Redesigning a two-helix face against the putative acetyltransferase YjcF

The target is YjcF from Lentilactobacillus, a putative N-acetyltransferase, the kind of enzyme that moves an acetyl group from acetyl-CoA onto an amine. The chain used here may be only one domain of the full protein.

Target sequence: MKLIVESSKPARAAAAYIRMSVFVLERGIAFTDEFDDKDSDSMVYAVLFDGKLPAATCRFETYDKHTLKIGRVATLKESRGHGYGRKVVSALEEKAKKMGFTHSLIHSEMDAINFYKRLGYEITSDVFYEDGVPCVVVEKDL

The binder is a minibinder of 65 residues whose two helices lie against the target.

Starting design: MKKLTQKEKDKIADKGFKDFRERIYKKVRKEIAGRSKKEKKKVWKIVDSALESVKDWFDMWRRMD

Here is the predicted structure of the unmutated complex.
């Protein structure tokens, strides 16, 4: 098992494959809602490889100079149930801590709230809609 | 498990990317069917750029042992 946190070509390639597979093809999210201008060559992604398979990813967004925002958390369907989502989220948190970030924020879909709670996040907002999906903000000190 | 030859890996990767791209193209065509010609051109540029990253993944895969 290999975990990278980079903006390298392997990281971008793997993140694109996982996100297209999960969000566009499996869940039917509109392509232009899923891929945006933040997906530049300099964007940092966490990617977990299970052998040769790029299994899970998330995207390092900056909410403000001290707050990480974690986005696009995805695990390939065949790779679920192994804690890979937790591993990629934790890897971004550790990267952010080394960079001087002190806080982490996520727009969580309603059915993922317990996943983030187990990682130490707490709900800090009412329900809001993002691209037609009901979400809450969850937050954690790093 | 039987090791794949480089020729077999190349065939799998080429077909894998081609099939993946066709599935994405089909979905995007439906998504943007009602948009202007100018908007469609912009969307296809974004789609093709993202698919180059996916092609890079298949190219990486075929070079792995």
């Amino acid at each position: 098992m290999k975990l990278i946190v980079e903006s390298s070509k392997p990281a971008r390639a793997a993140a694109a494959y996982i996100r297209m597979s999960v969000f566009v093809l499996e869940r039917g999210i509109a392509f232009t809602d899923e891929f945006d201008d933040k997906d530049s060559d300099s964007m940092v992604y966490a990617v977990l490889f299970d052998g040769k398979l790029p299994a899970a990813t998330c995207r390092f967004e900056t909410y403000d100079k001290h707050t990480l925002k974690i986005g696009r958390v995805a695990t390939l369907k065949e790779s679920r149930g192994h804690g890979y989502g937790r591993k990629v989220v934790s890897a971004l948190e550790e990267k952010a801590k080394k960079m001087g970030f002190t806080h982490s924020l996520i727009h969580s879909e309603m059915d993922a709230i317990n996943f983030y709670k187990r990682l130490g996040y707490e709900i800090t907002s009412d329900v809001f809609y993002e691209d037609g999906v009901p979400c809450v903000v969850v937050e954690k000190d790093l | 498990m039987k090791k794949l030859t480089q020729k077999e890996k190349d065939k799998i990767a080429d077909k894998g990317f081609k099939d993946f791209r066709e599935r994405i193209y089909k979905k995007v065509r439906k998504e943007i069917a009602g948009r202007s010609k100018k908007e469609k051109k912009k969307v296809w540029k974004i789609v093709d750029s993202a698919l180059e990253s996916v092609k890079d993944w298949f190219d990486m895969w075929r070079r792995m042992d």

The site on the target is built mostly from helices, with some strand and loop residues at its edges. Its middle is largely nonpolar: Y17, M20, V24, L25 and F31, with F35 close by and F49 and P54 to one side. The small residues A13, A14 and A16 leave shallow ground between larger neighbours. Charge sits around this core, positive at K9, R12 and K52 and negative at D36 and D37. In the starting design, helix 1 of the binder covered M20 to T32, while helix 2 ran from T32 back past Y17 to P10 and K52.

All structures and outcomes here were computed, not measured, and the predicted effects on binding may be mistaken. Each variant was compared with the parent, meaning the best design up to that point.

1. The first variant carried one change, S53D, in helix 2 of the binder. In the parent, S53 had only slight contact with the target's R12, A13 and A16. The change was predicted to be advantageous, so S53D was carried forward. D53 lay against R12 and formed a salt bridge with it. The likely reason is charge: serine has none, whereas aspartate is negative and R12 is positive.

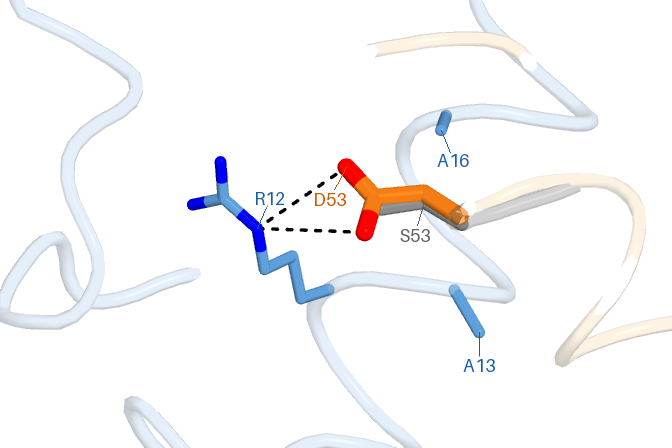
S53D beside target residues R12, A13 and A16, with the old side chain in gray, the new one in orange and the target in blue. Only one of the repeated predictions is pictured each time, with dashes for its possible hydrogen bonds; only those that persist from model to model count as bonds in the text.

2. This variant combined I24T in helix 1 with I46K in helix 2. I24 had touched the target's M20, V24, L25 and F31, and I46 had rested on F31. Computed binding went up, and both changes joined the parent. T24 kept only M20, but K46 held on to F31 and added a salt bridge with the target's D37. Elsewhere, the binder's R35 gained a hydrogen bond to T32, while L51 and V54 lost contact with M20. The new charge pairing may have outweighed the lost nonpolar contact, though the two changes were never separated.

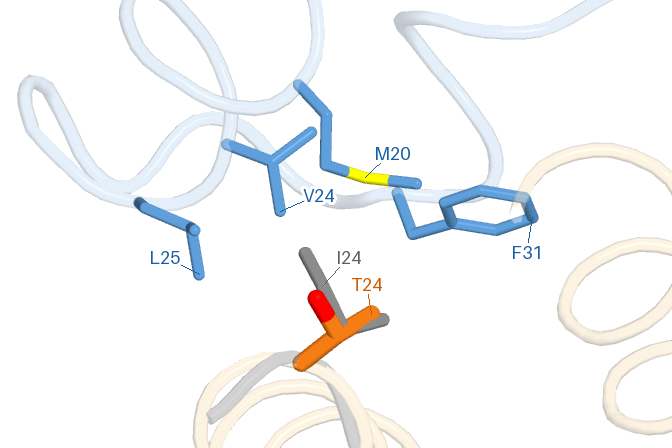
I24T beside target residues M20, V24, L25 and F31.

3. Two changes in helix 1 were made together, K9Q and F17Y. K9 had sat near the target's K52, two positive charges close to each other, and F17 had no lasting contact with the target. Predicted affinity was essentially unchanged, and the parent stayed as it was. Q9 formed a hydrogen bond to K52, and the backbone of W61 formed another. Y17 of the binder still made no lasting contact. Relieving the charge clash looked sensible, but any benefit was too small to show in this pair.

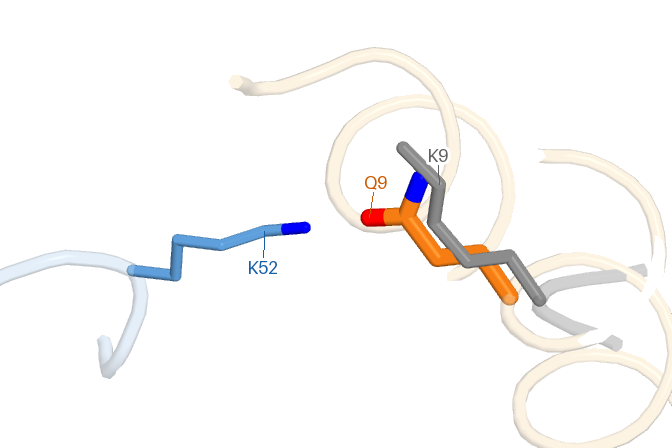
K9Q beside target residue K52.

4. K9Q was tried again, this time with E52A in helix 2. K9 still faced K52 of the target, and E52 had no lasting contact with it. The variant was predicted to be tolerated, with no clear gain, so neither change was kept. The hydrogen bonds from Q9 and from the W61 backbone to K52 appeared again, and A52 touched nothing on the target. Position 52 probably faced away from the interface, which would explain why losing its charge mattered little.

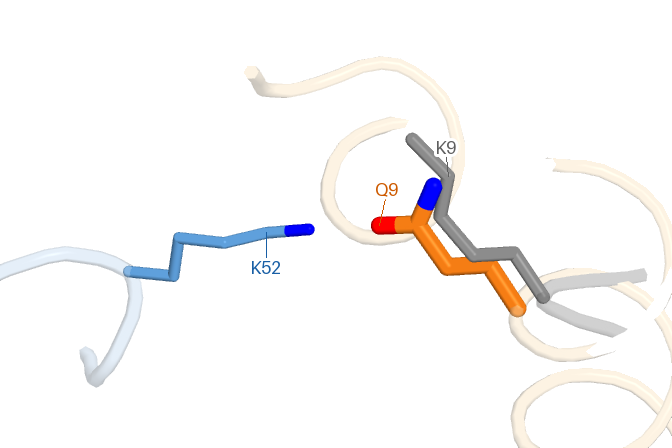
K9Q beside target residue K52, in the variant that also carried E52A.

5. Here K9Q came with R35W, in the loop between the helices, and E39D, early in helix 2. K9 was near K52, R35 had a hydrogen bond to the target's T32, and E39 had no lasting contact. The modelled interaction was neither stronger nor weaker to any clear degree, and the parent stood. W35 lay against T32 in place of the hydrogen bond, D39 remained without contact, and the two hydrogen bonds to K52 formed once more. Contact from the large aromatic ring may have made up for the lost hydrogen bond.

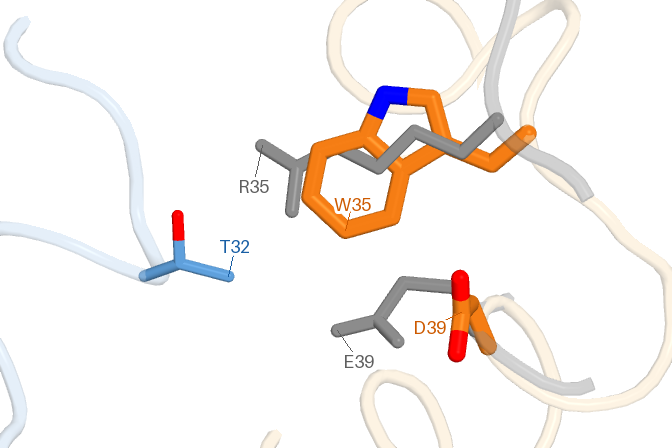
R35W and E39D, with target residue T32.

6. A single change, E31M, was made in helix 1. E31 had touched A30 and F31 of the target, and its side chain had made hydrogen bonds to the backbone of F31 and T32 and to the T32 side chain. The change was predicted to be damaging, and E31 was retained. M31 touched only G28, and R35 lost its hydrogen bond to T32. K27 exchanged G28 for L25, and L51 regained M20. Methionine is nonpolar and could not replace the hydrogen bonds of glutamate, a likely cause of the loss.

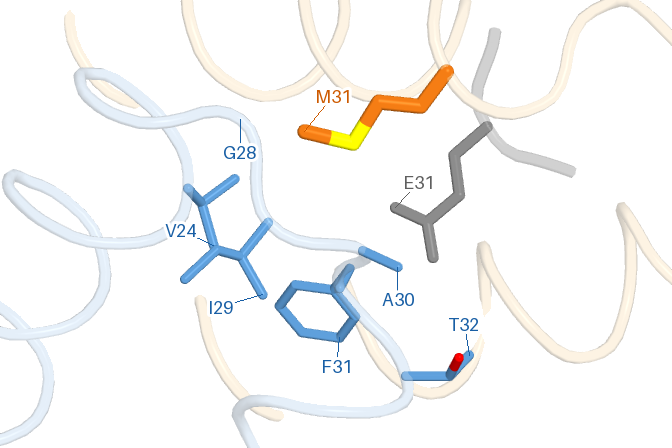
E31M beside target residues V24, G28, I29, A30, F31 and T32.

7. Three changes were combined: K9Q and F20T in helix 1, and A50V in helix 2. K9 was near K52, F20 had covered the target's Y17, M20 and L25, and A50 had touched F31 and F35. Predicted affinity was higher, and all three changes passed into the parent. T20 kept only slight contact with M20 and L25, while V50 stayed on F31 and F35. K46 now reached F35 as well, and the hydrogen bonds from Q9 and the W61 backbone to K52 formed as before. Valine's larger nonpolar side chain may have suited the two phenylalanines, but the trial does not show how the gain was shared.

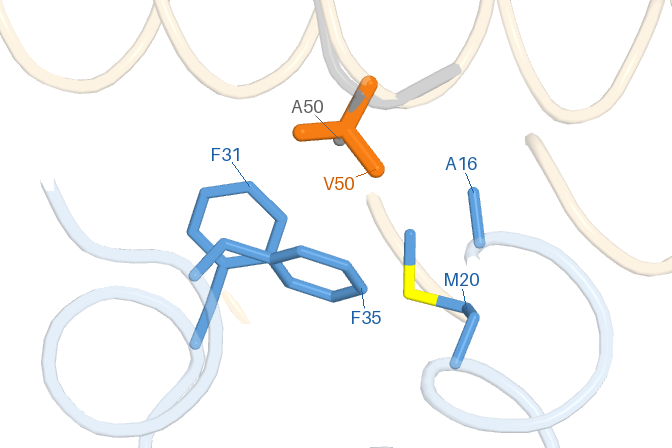
A50V beside target residues A16, M20, F31 and F35.

8. The change W57V was made in helix 2. W57 had the broadest contact on that helix, touching A13, A14, Y17, F49 and P54 of the target. Computed binding went down, and W57 was kept. V57 still touched A13, Y17 and P54, but not A14 or F49. Q9 lost its hydrogen bond to K52, M60 left P10, and D53 shifted its contact from R12 to A13. Valine is much smaller than tryptophan and probably left part of this surface uncovered.

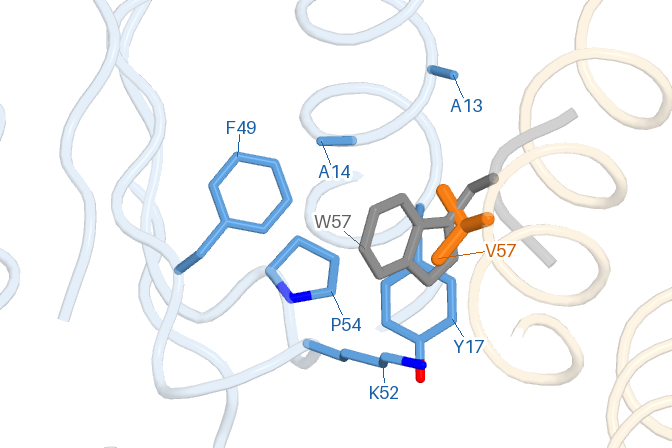
W57V beside target residues A13, A14, Y17, F49, K52 and P54.

9. Two helix 2 residues were changed together, L51R and F58W. L51 had made slight contact with the target's M20, and F58 had sat against Y17. The pair was predicted to be strongly harmful and was dropped. Neither R51 nor W58 kept a lasting contact with the target. Q9 lost its hydrogen bond to K52, and E31 lost its contact with F31 and its hydrogen bond to the T32 backbone. T20 and T24 picked up some nonpolar contacts. The loss of F58's place on Y17 may have contributed, but the pair does not show which change did more harm.

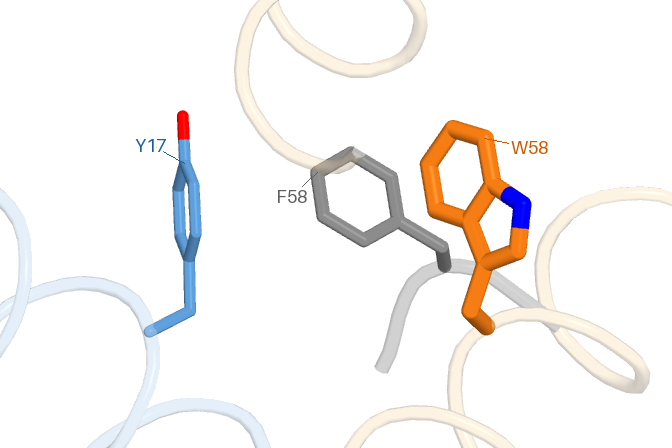
F58W beside target residue Y17.

10. Position 57 was changed again, this time as W57L. The parent's W57 still covered A13, A14, Y17, F49 and P54. The change was predicted to be harmless, giving about the same result as the parent, which was left unaltered. L57 kept every one of those contacts except F49, and the binder's M60 now touched F49 instead. Leucine is larger than valine and may have filled enough of the nonpolar surface to stand in for tryptophan.

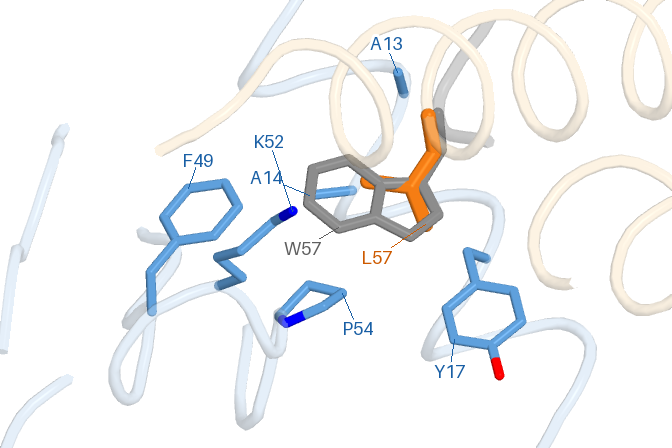
W57L beside target residues A13, A14, Y17, F49, K52 and P54.

11. E31H returned to the helix 1 position that had contacted A30 and F31 and made hydrogen bonds at F31 and T32. The modelled interaction kept about the same strength, and E31 remained in the parent. H31 touched only A30, and the listed hydrogen bonds were gone. K27 moved from G28 to L25. Lost hydrogen bonds therefore cannot by themselves account for the poorer result with methionine. Histidine is polar, which may be why it was easier to accommodate here.

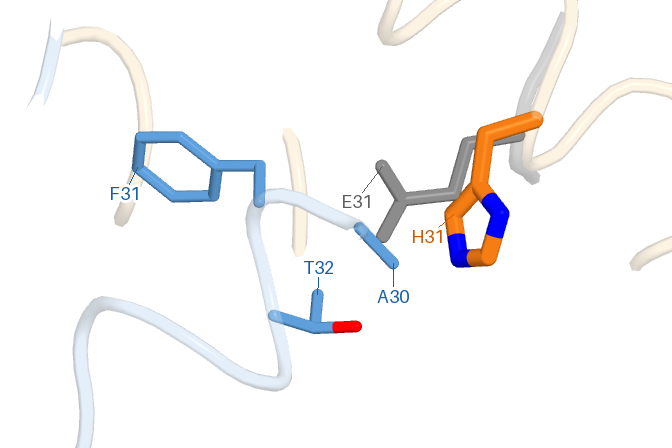
E31H beside target residues A30, F31 and T32.

12. V54I in helix 2 was paired with M64E in the loop at the end of the chain. V54 had touched the target's A16 and Y17. M64 had lain against K52, with its backbone also hydrogen bonded there. Predicted affinity was lower, and both changes were set aside. I54 kept its contacts and added M20, whereas E64 kept only the backbone hydrogen bond. D53 lost its side-chain contact with R12. Losing M64's nonpolar contact may have mattered, but the two changes were not separated.

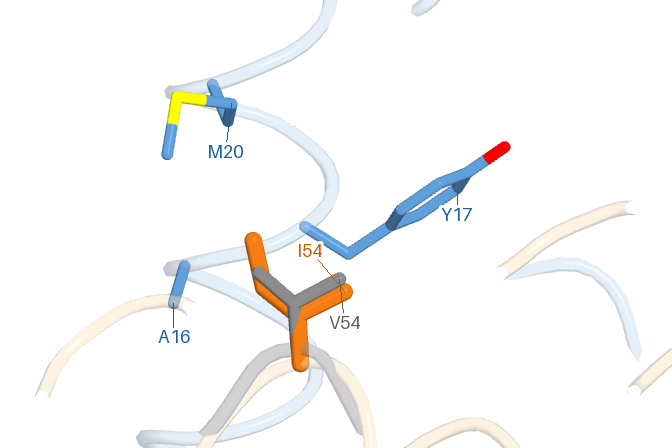
V54I beside target residues A16, Y17 and M20.

13. The change Q9N was made in helix 1, where Q9 had a hydrogen bond to the target's K52. It was predicted to be tolerated, with no real difference from the parent, which kept Q9. N9 made only slight contact with K52, and the hydrogen bond was not seen. Asparagine is also neutral but shorter, so it may simply have reached less far. The bond itself seemed to add little.

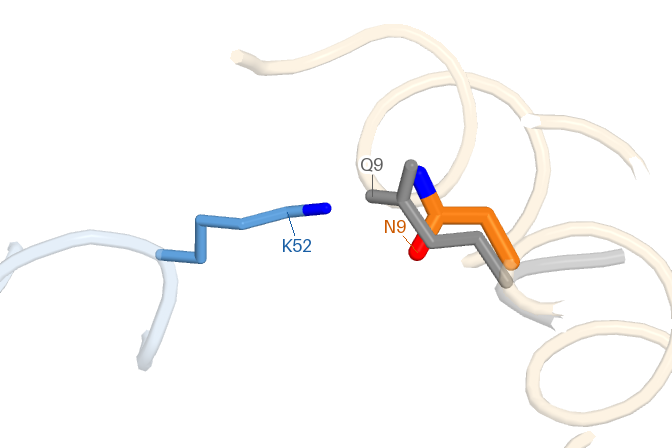
Q9N beside target residue K52.

14. T24A in helix 1 was combined with K46I in helix 2. T24 had touched M20, and K46 had lain along the target's F31 and F35. The modelled interaction got weaker, and neither change was kept. A24 still touched M20, but I46 had only slight contact with F31 and none with F35. E31 lost its hydrogen bonds to T32, while V54 gained M20. Isoleucine is shorter than lysine and has no charge, a plausible cause, though T24A may also have played a part.

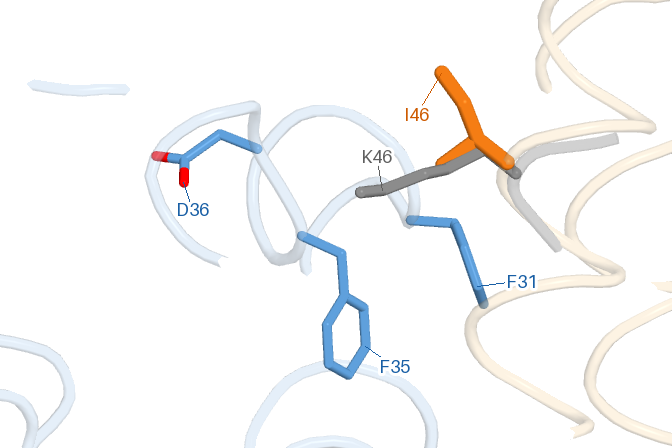
K46I beside target residues F31, F35 and D36.

15. M64Y was made on its own in the end loop. M64 had rested on K52, with its backbone hydrogen bonded to the same residue. The change was predicted to be harmful, and M64 stayed. Y64 kept both the side-chain contact and the backbone hydrogen bond, so the contacts do not explain the drop.

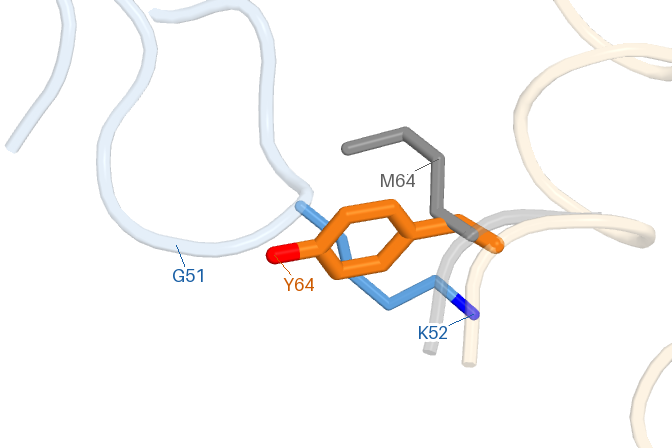
M64Y beside target residues G51 and K52.

16. Two neighbours in helix 2 were changed, D56P and W57Y. D56 had formed a salt bridge with the target's K9, and W57 had covered A13, A14, Y17, F49 and P54. Computed binding went down sharply, and the parent was kept. P56 had no lasting contact, and Y57 touched K9, P10 and A13 instead. T20 gained Y17, M20 and L25, but Q9 lost K52, T24 lost M20, and E31 lost the T32 backbone. Proline tends to disrupt a helix and cannot replace aspartate's charge, so it was a likely contributor, but the share due to W57Y is unknown.

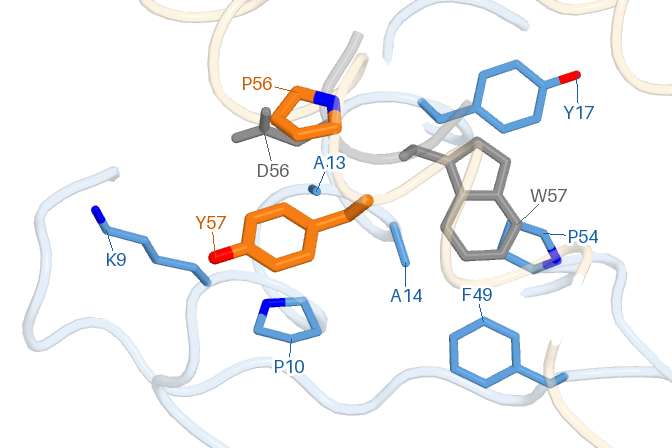
W57Y and D56P beside target residues K9, P10, A13, A14, Y17, F49 and P54.

17. R35I, in the loop between the helices, was combined with M64V at the end of the chain. R35 had a hydrogen bond to T32, and M64 had side-chain contact and a backbone hydrogen bond with K52. Together they were predicted to be damaging, and the parent did not change. I35 had no lasting contact, while V64 kept both kinds of contact with K52. E31 also lost its hydrogen bonds to T32. Isoleucine cannot form the side-chain hydrogen bond that arginine made, which may be part of the reason.

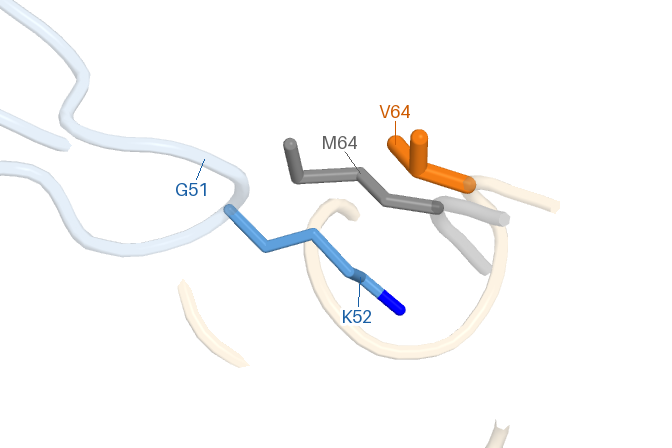
M64V beside target residues G51 and K52.

18. L51F and F58L were made together in helix 2. L51 had slight contact with M20, and F58 had sat on Y17 of the target. Predicted affinity was much lower, and neither change was adopted. F51 gained firmer contact with M20, but L58 had no lasting contact. V50 lost both F31 and F35. Q9 now bonded to the backbone of K52, and new contacts formed from I12 to the target's L53 and from the G16 backbone to Y17. Leucine lacks the aromatic ring of phenylalanine, which may have cost the contact with Y17, but the effects of the two changes cannot be told apart.

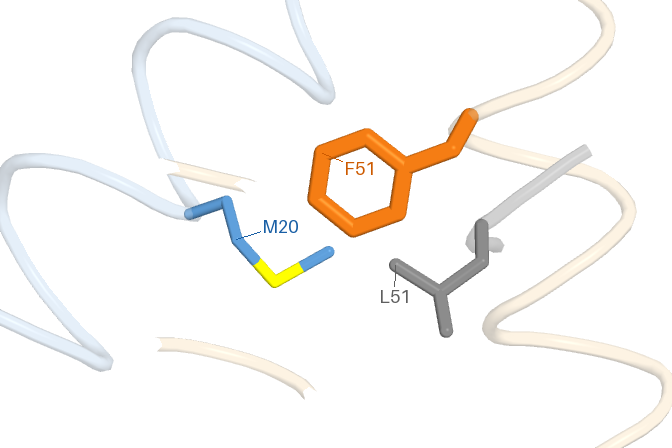
L51F beside target residue M20.

The best design overall was therefore the variant from trial 7, carrying K9Q, F20T, I24T, I46K, A50V and S53D. It was predicted to bind far better than the starting design.

Final design: MKKLTQKEQDKIADKGFKDTRERTYKKVRKEIAGRSKKEKKKVWKKVDSVLEDVKDWFDMWRRMD

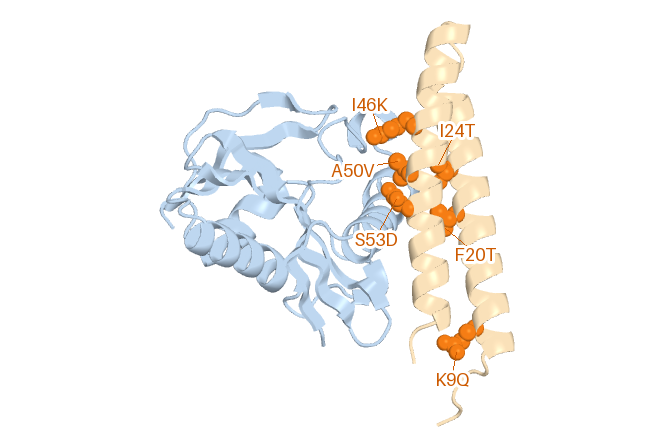
The whole final complex, with the target in pale blue, the binder in pale orange and the side chains that differ from the start as orange spheres.

What this target wants from a binder, as far as the predictions go, is a nonpolar helix 2 with well-placed charges. The centre of that helix carried much of the interface. Position 57 favored a large nonpolar side chain over A13, A14, Y17 and P54: tryptophan and leucine did equally well, and valine fell short. V47 and V50 lay against F31, with V50 also reaching F35. Valine at 50 arrived in an improving combination, so its own share is unproven. L51 and F58 are best left alone, since both pairs that altered them fared much worse, though neither pair shows which position matters more.

Charge was favored where it met its opposite. Aspartate at 53, facing R12, is the clearest case because it was tested alone. D56 faced K9 in the same way, but was replaced only alongside W57. Lysine at 46 suited the ground around F31 and F35 better than isoleucine in two paired tests. Its salt bridge with D37, seen when it was introduced, was not among the final contacts.

Helix 1 called for polar character near T32. At position 31, glutamate and histidine were comparable, while methionine was worse. Threonine was acceptable at 20 and 24 within improving combinations, so large nonpolar side chains were not essential there. At position 9, glutamine and asparagine did equally well facing K52, and removing the original lysine showed no clear benefit in three mixed variants. R35 can bond to T32, but the evidence for needing it is mixed.

At the end of the chain, methionine at 64 is the predicted choice beside K52. Tyrosine was worse there on its own, and glutamate and valine were worse in pairs. The predictions also advise against a small side chain at 57 and, more tentatively, against proline within helix 2.